# Side-chain choices in a minibinder against an ArsR-type protein

The target is an HTH arsR-type domain-containing protein from Eubacteriales.

Target sequence: MEVDYIRQAELLKALANPTRLEIVHCLLNAGCRNVGCMERGTGMSQSCISQHLQKLKAAGIVTAERSGNEVYYRAASPEVARLVAALFQEEVENYVL

Starting binder: SVIRRLRARIRYLQARAREAKREGRDVEEIQAKLKLIEIVLNLAQDDVDEQEAAAGGADQEKLTTIALLLKLLATFLDMVEERINQ

All structures and binding effects described here come from computation rather than experiment.

## 1. T75N

Thr75, on the binder's third helix, rests against the target's Leu83, Ala86 and Leu87. Is T75N a gain-of-affinity mutation?

Prediction: No, it sharply reduces computed affinity relative to the starting design.

The variant cannot be placed reliably on the target. Asparagine trades threonine's methyl and hydroxyl groups for a more polar amide, which probably suits these three nonpolar neighbours poorly.

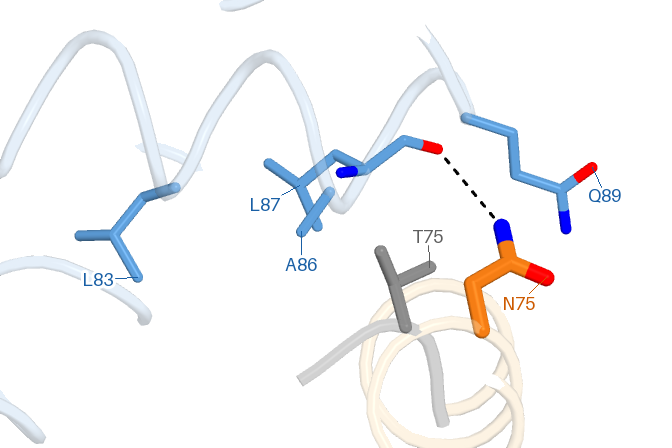
T75N beside the target's Leu83, Ala86, Leu87 and Gln89, with the old side chain gray, the new one orange and target residues blue. These views use one predicted model apiece and draw its polar contacts as dashes; only those that persist from model to model count as bonds in the text.

## 2. K35S

On the binder's second helix, Lys35 lies against the target's Tyr5. Give me a call on K35S: keep, cut, or indifferent?

Prediction: Cut; modelled binding becomes much worse.

No dependable bound arrangement emerges. Lysine carries its charge at the end of four methylene groups that can cover an aromatic ring, and serine is presumably too short to do that job.

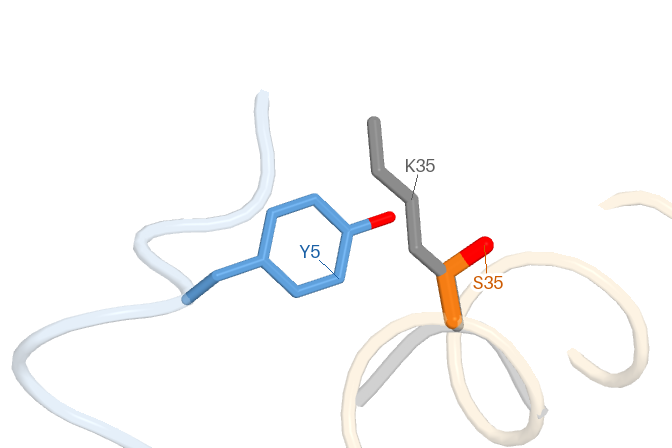
K35S laid onto the earlier design's pose, next to the target's Tyr5.

## 3. K71Y

Lys71, on binder helix 3, contacts the target's Leu87. Does K71Y improve binding to the target?

Prediction: No, it is expected to make binding far worse.

The binder's position becomes uncertain, so there are no new contacts to explain the loss. A broad, rigid ring may fail to fit where a flexible lysine can bend around its neighbours.

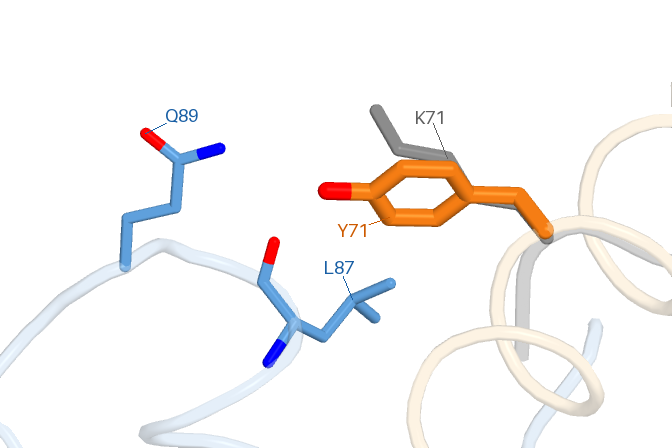
K71Y overlaid on the earlier design's pose, with the target's Leu87 and Gln89.

## 4. L68P

Leu68, also on binder helix 3, nestles among the target's Ala16, Asn17, Pro18 and Leu21. Would L68P raise affinity?

Prediction: No, predicted affinity falls steeply.

There is no trustworthy model of this complex. Proline lacks the backbone amide hydrogen that a helix uses for hydrogen bonding, so it probably distorts the helix as well as removing leucine's reach toward the target's loop.

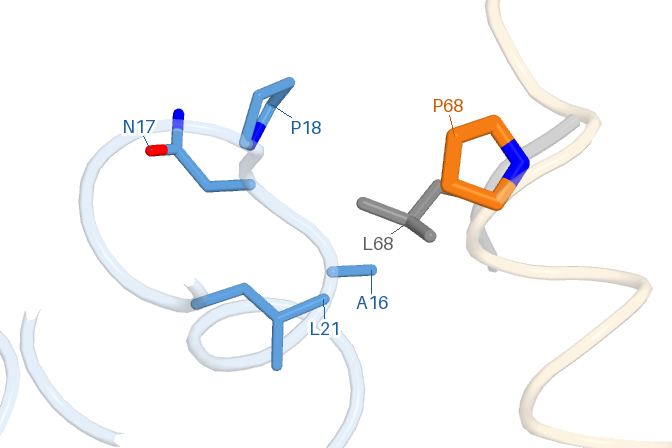
L68P placed on the earlier design's pose, among the target's Ala16, Asn17, Pro18 and Leu21.

## 5. F76V

Phe76 extends from binder helix 3 to the target's Leu12 and Leu83. What is your call on F76V: keep, cut, or indifferent?

Prediction: Indifferent; computed binding is about flat, and the starting design remains the current lead.

Val76 only grazes the target's Leu83 and no longer reaches Leu12. That so much side chain can go at little cost suggests the aromatic ring offers no special advantage here.

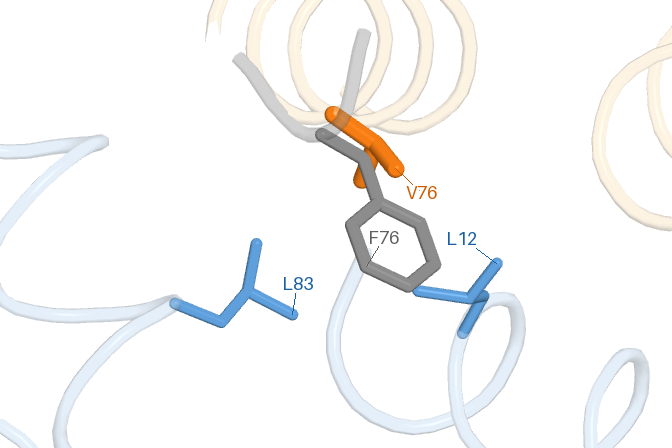
F76V with the target's Leu12 and Leu83.

## 6. T75V

Return to the binder's Thr75 and its target neighbours Leu83, Ala86 and Leu87. Valine has nearly the same shape, with a methyl in place of the hydroxyl. Does T75V improve binding?

Prediction: No, modelled binding worsens, though less than with asparagine.

Again the docking is uncertain. Taken together, the two mutations suggest that threonine's compact branched shape and its hydroxyl both matter, although the contacts do not reveal what the hydroxyl does.

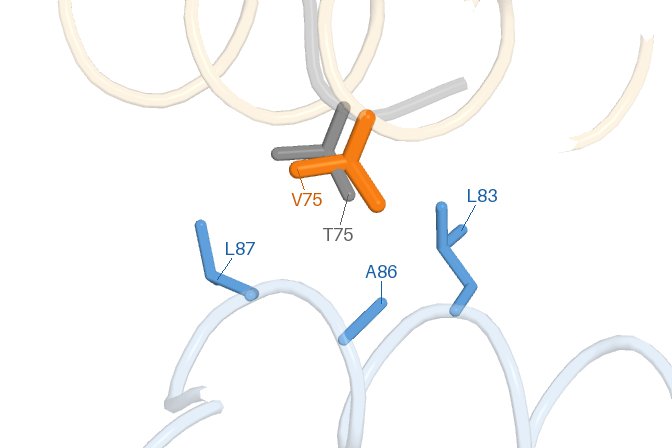
T75V facing the target's Leu83, Ala86 and Leu87.

## 7. I39T

Ile39, one turn beyond Lys35 on binder helix 2, also leans on the target's Tyr5. Is I39T a gain-of-affinity mutation?

Prediction: No, it reduces the expected affinity.

The variant has no well-defined place on the target. Threonine keeps isoleucine's branching but is shorter and more polar, so it likely provides a poorer surface for the tyrosine ring.

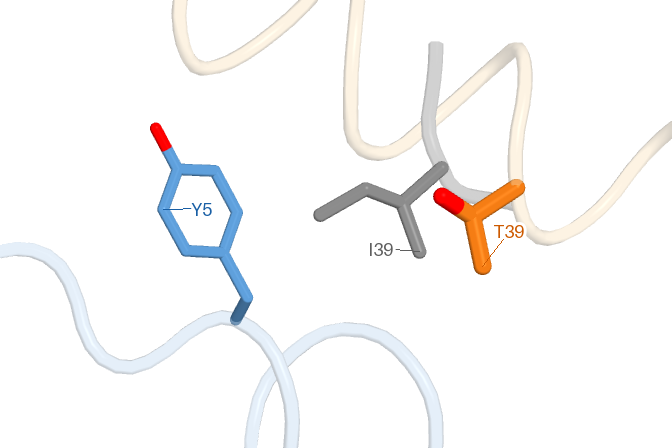
I39T beside the target's Tyr5.

## 8. D47A

Asp47, farther along binder helix 2, makes only glancing contact with the target's Lys13. Give me a call on D47A: keep, cut, or indifferent?

Prediction: Cut; predicted binding suffers badly.

No convincing complex is found. Opposite charges attract without close packing, so the aspartate may help orient the binder more than its light contact implies. Alanine offers no such attraction.

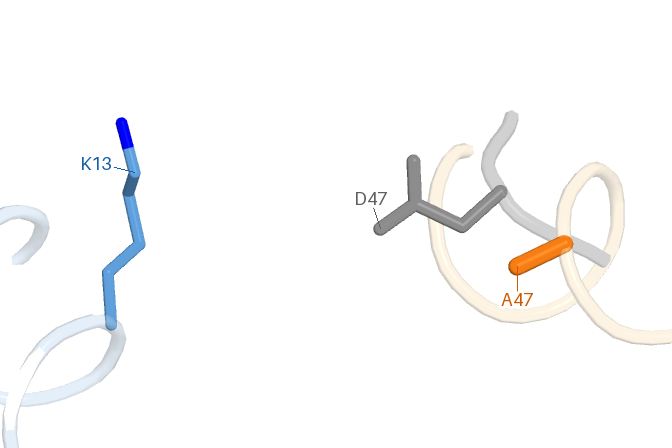
D47A near the target's Lys13.

## 9. L72I

Leu72, on binder helix 3, touches the target's Leu15 and Leu83. Isoleucine has the same atoms but branches closer to the backbone. Does L72I improve binding to the target?

Prediction: Yes, computed binding improves greatly, and this variant becomes the current lead.

Ile72 keeps the contact with the target's Leu15 and now meets Ala16 and Leu87 in place of Leu83. With size and polarity essentially unchanged, a better match in shape is the likely cause.

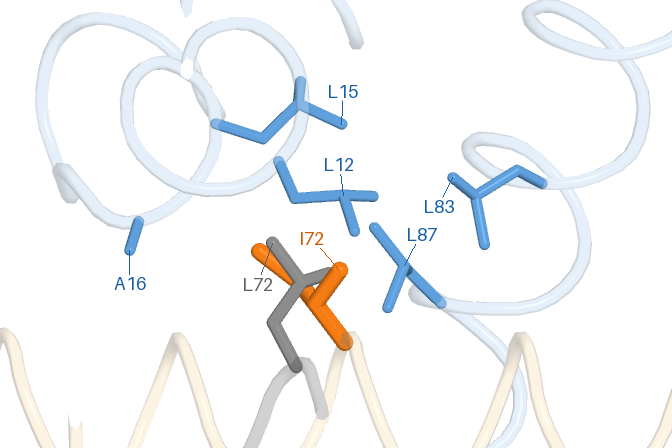
L72I among the target's Leu12, Leu15, Ala16, Leu83 and Leu87.

## 10. I72M

In the current lead, Ile72 sits against the target's Leu15, Ala16 and Leu87. Does I72M bring a gain in affinity?

Prediction: No, modelled affinity drops a long way, so Ile72 stays.

The bound orientation is no longer clear. Methionine is hydrophobic too, but longer, unbranched and more flexible, which supports the idea that this site selects for a particular shape.

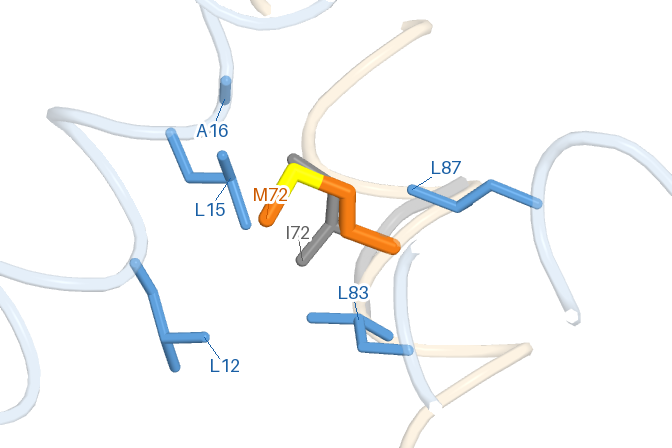
I72M surrounded by the target's Leu12, Leu15, Ala16, Leu83 and Leu87.

## 11. L63V

Leu63, early in binder helix 3, has no consistent contact with the target. How would you call L63V: keep, cut, or indifferent?

Prediction: Indifferent; expected binding is roughly level, and the mutation is not carried forward.

Val63 just brushes the target's Leu97. The position is probably too peripheral for an exchange of similar nonpolar side chains to matter.

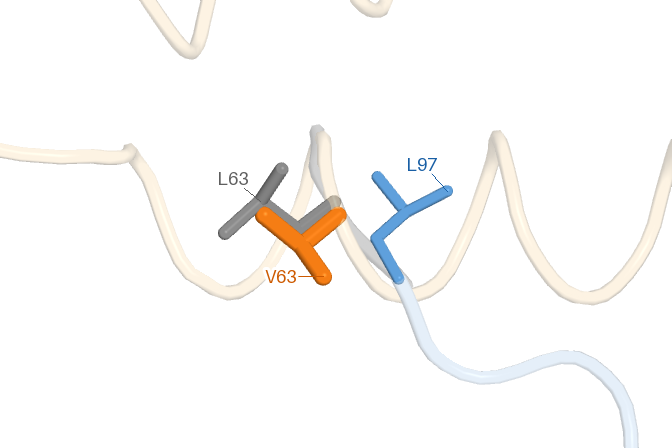
L63V with the target's Leu97.

## 12. T65D

Thr65, on binder helix 3, lies against Ala16 in a loop of the target. Does T65D improve binding?

Prediction: Yes, predicted binding is much stronger, and the current lead becomes T65D/L72I.

Asp65 itself only skims the target's Ala16, Asn17 and Pro18. Elsewhere, binder Asp47 gains a salt bridge to target Lys13, and binder Met79 gains contact with target Ala86. Binder Glu29 no longer sits close to the like-charged target Glu79, while binder Thr75 loses target Leu83. The benefit may therefore come from a reseating of the binder that pairs charges more favorably.

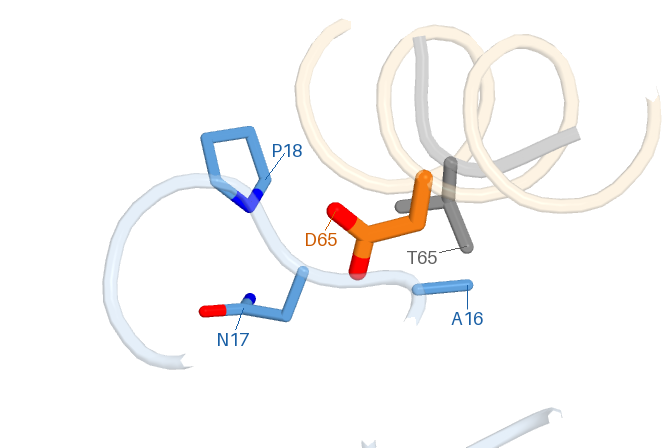
T65D beside the target's Ala16, Asn17 and Pro18.

## 13. K33R

Lys33, on binder helix 2, forms a salt bridge with the target's Glu79 in the starting design but has no stable target partner in the current lead. Is K33R a gain-of-affinity mutation?

Prediction: No, it lowers computed affinity.

Arg33 makes only marginal contact with target Glu79. Binder Thr75 regains target Leu83, but binder Lys71 loses target Leu87 and binder Met79 loses target Ala86. The bulkier charged group may nudge the binder at the expense of packing along helix 3.

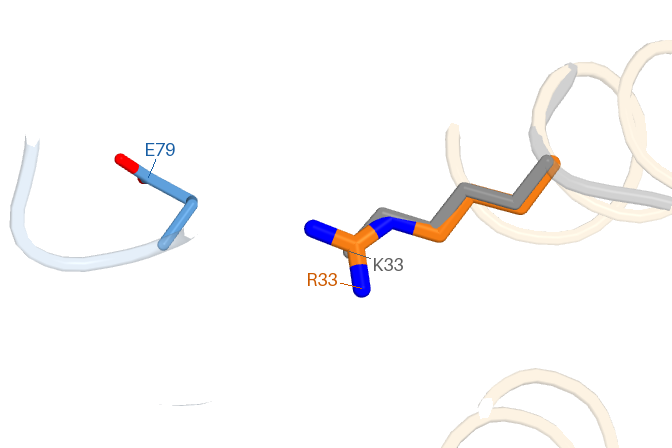
K33R near the target's Glu79.

## 14. M79V

Met79, late in binder helix 3, reaches the target's Arg82, Leu83 and Ala86. Give me a call on M79V: keep, cut, or indifferent?

Prediction: Cut; modelled binding is far weaker.

Val79 retains only a faint touch on target Ala86, and binder Lys71 loses its contact with target Leu87. Valine appears too short to span the gap that methionine crosses.

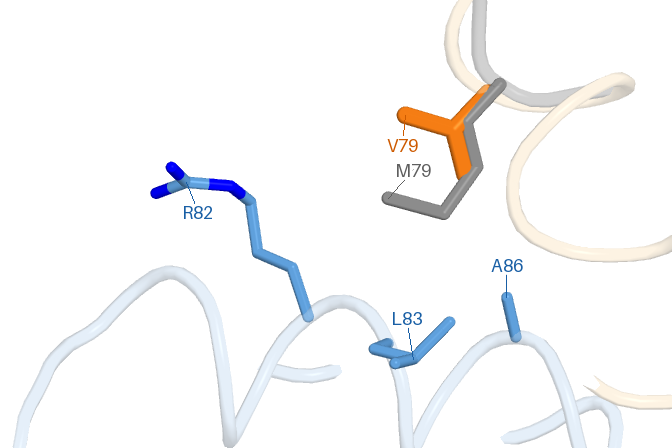
M79V opposite the target's Arg82, Leu83 and Ala86.

## 15. V40L

Val40, on binder helix 2, meets the target's Ala9. Does V40L improve binding to the target?

Prediction: No, it makes predicted binding much worse.

Leu40 touches more of the target, adding Leu12 and Lys13 to Ala9. However, binder Leu69 loses those same two residues, and the salt bridge from binder Asp47 to target Lys13 disappears. The larger side chain seems to win its contacts by displacing more useful ones.

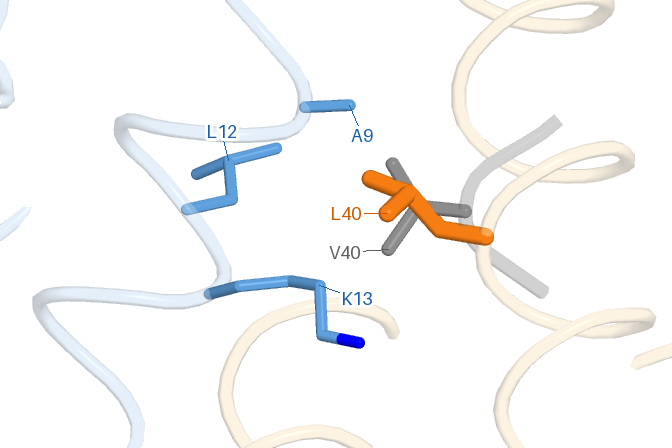
V40L with the target's Ala9, Leu12 and Lys13.

## 16. L36F

Leu36, on binder helix 2, lies among the target's Tyr5, Gln8, Ala9 and Leu12. Would L36F increase affinity?

Prediction: No, a large loss of affinity is expected.

The modelling does not settle on a bound structure. Leucine probably fills the available space along this target helix already, leaving little room for a wide, flat ring.

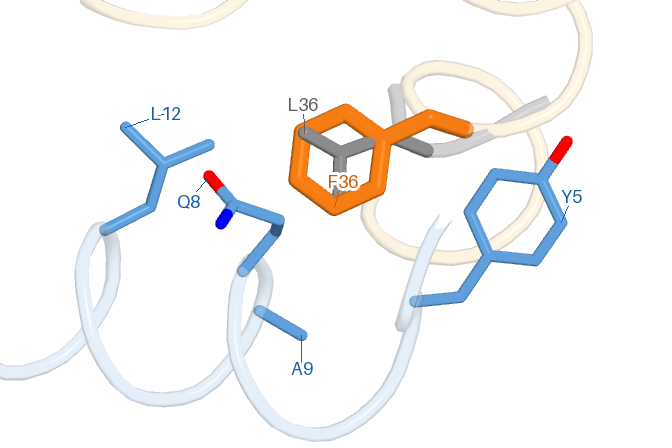
L36F among the target's Tyr5, Gln8, Ala9 and Leu12.

## 17. L69P

Leu69, on binder helix 3, contacts the target's Leu12, Lys13 and Ala16. Your call on L69P: keep, cut, or indifferent?

Prediction: Cut; computed binding deteriorates severely.

The variant's placement is unreliable. As at binder position 68, proline likely both disturbs the helix and strips away hydrophobic packing, and this mutation cannot separate the two effects.

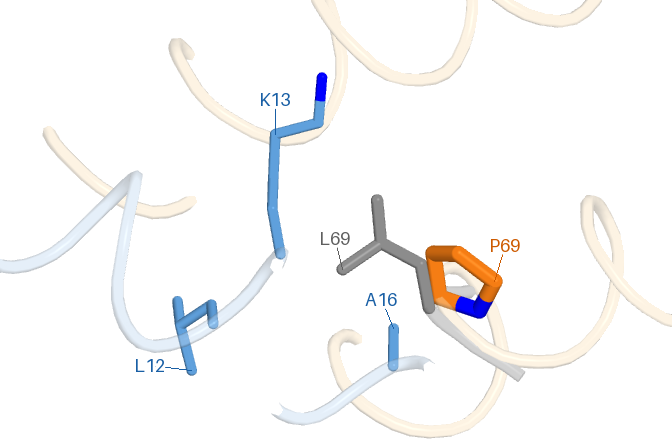
L69P superimposed on the earlier design's pose, with the target's Leu12, Lys13 and Ala16.

## 18. F76L

In the current lead, Phe76 on helix 3 rests on just the target's Leu12. Does F76L improve binding?

Prediction: Yes, modelled binding improves, and the current lead becomes T65D/L72I/F76L.

Leu76 engages both Leu12 and Leu83 of the target, although binder Lys71 loses target Leu87. Leucine may fit between the two more easily than phenylalanine while keeping the reach that valine lacks. Valine was tried in the starting design, however, so that comparison is indirect.

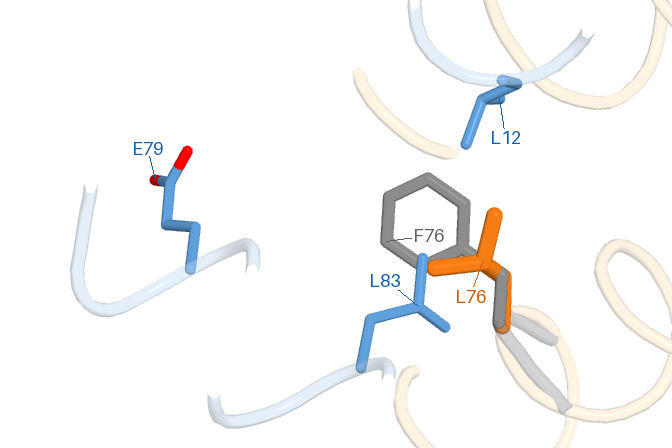
F76L with the target's Leu12, Glu79 and Leu83.

## 19. I72G

The binder's Ile72 now contacts the target's Leu15, Ala16, Leu83 and Leu87. Is I72G a gain-of-affinity mutation?

Prediction: No, predicted affinity is greatly reduced, and the current lead stands.

No credible binding position remains. Glycine removes the side chain altogether, presumably leaving a hole in the hydrophobic interface, and its flexibility may also loosen the helix.

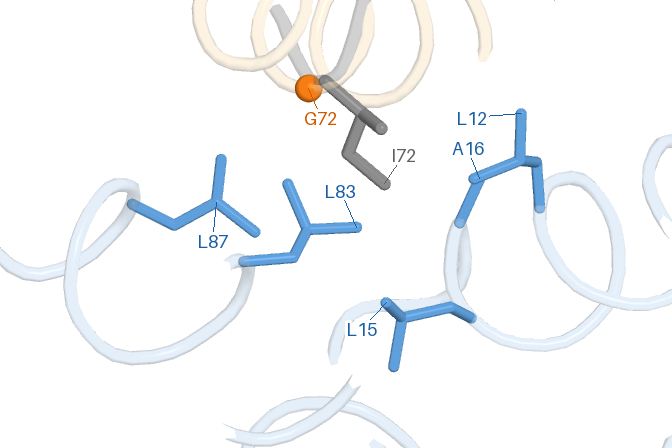
I72G laid onto the earlier design's pose, among the target's Leu12, Leu15, Ala16, Leu83 and Leu87.

## What this target wants from a binder

The best design in the series is T65D/L72I/F76L. It is predicted to bind far better than the starting design, and its interface is modelled with confidence.

Final binder: SVIRRLRARIRYLQARAREAKREGRDVEEIQAKLKLIEIVLNLAQDDVDEQEAAAGGADQEKLTDIALLLKILATLLDMVEERINQ

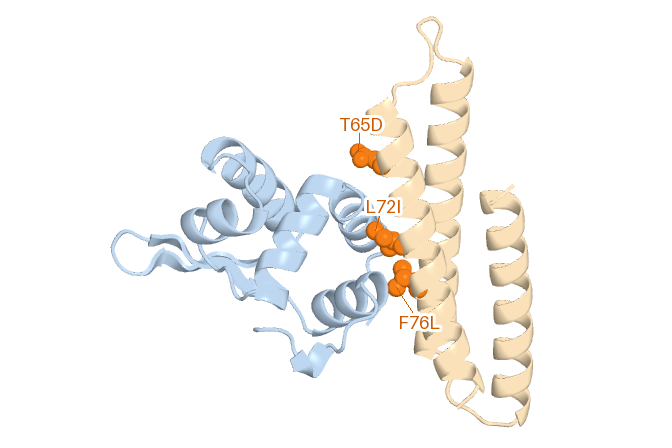
The whole final complex, with the target pale blue, the binder pale orange and the side chains changed by T65D/L72I/F76L as orange spheres.

The predictions favor a largely aliphatic face spread over two binder helices. On helix 3, Ile72 and Leu76 cover the patch formed by the target's Leu12, Leu15, Ala16, Leu83 and Leu87, and each is the best of the side chains tried at its position. The binder's Leu68 and Leu69 pack around target Ala16, with binder Thr64 against target Pro18. Farther along the binder, position 75 prefers threonine to valine or asparagine, and position 79 favors methionine's reach toward the target's Arg82 and Leu83.

On binder helix 2, the predictions favor Lys35 and Ile39 against target Tyr5, leucine at position 36, and a small valine at position 40 opposite target Ala9. Charged binder residues appear to matter too. Asp47 pairs with target Lys13, and Asp65 is favored beside the target's loop despite little direct contact. Lysine fares better than arginine at binder position 33 and better than tyrosine at 71.

The binder changes to avoid, by these predictions, are prolines within the contacting stretch of helix 3, extra bulk at 36 or 40, shorter side chains at 35, 39 or 79, methionine or glycine at 72, and loss of the negative charge at 47. This target appears to reward side chains that fit their space and leave neighbouring interactions largely intact.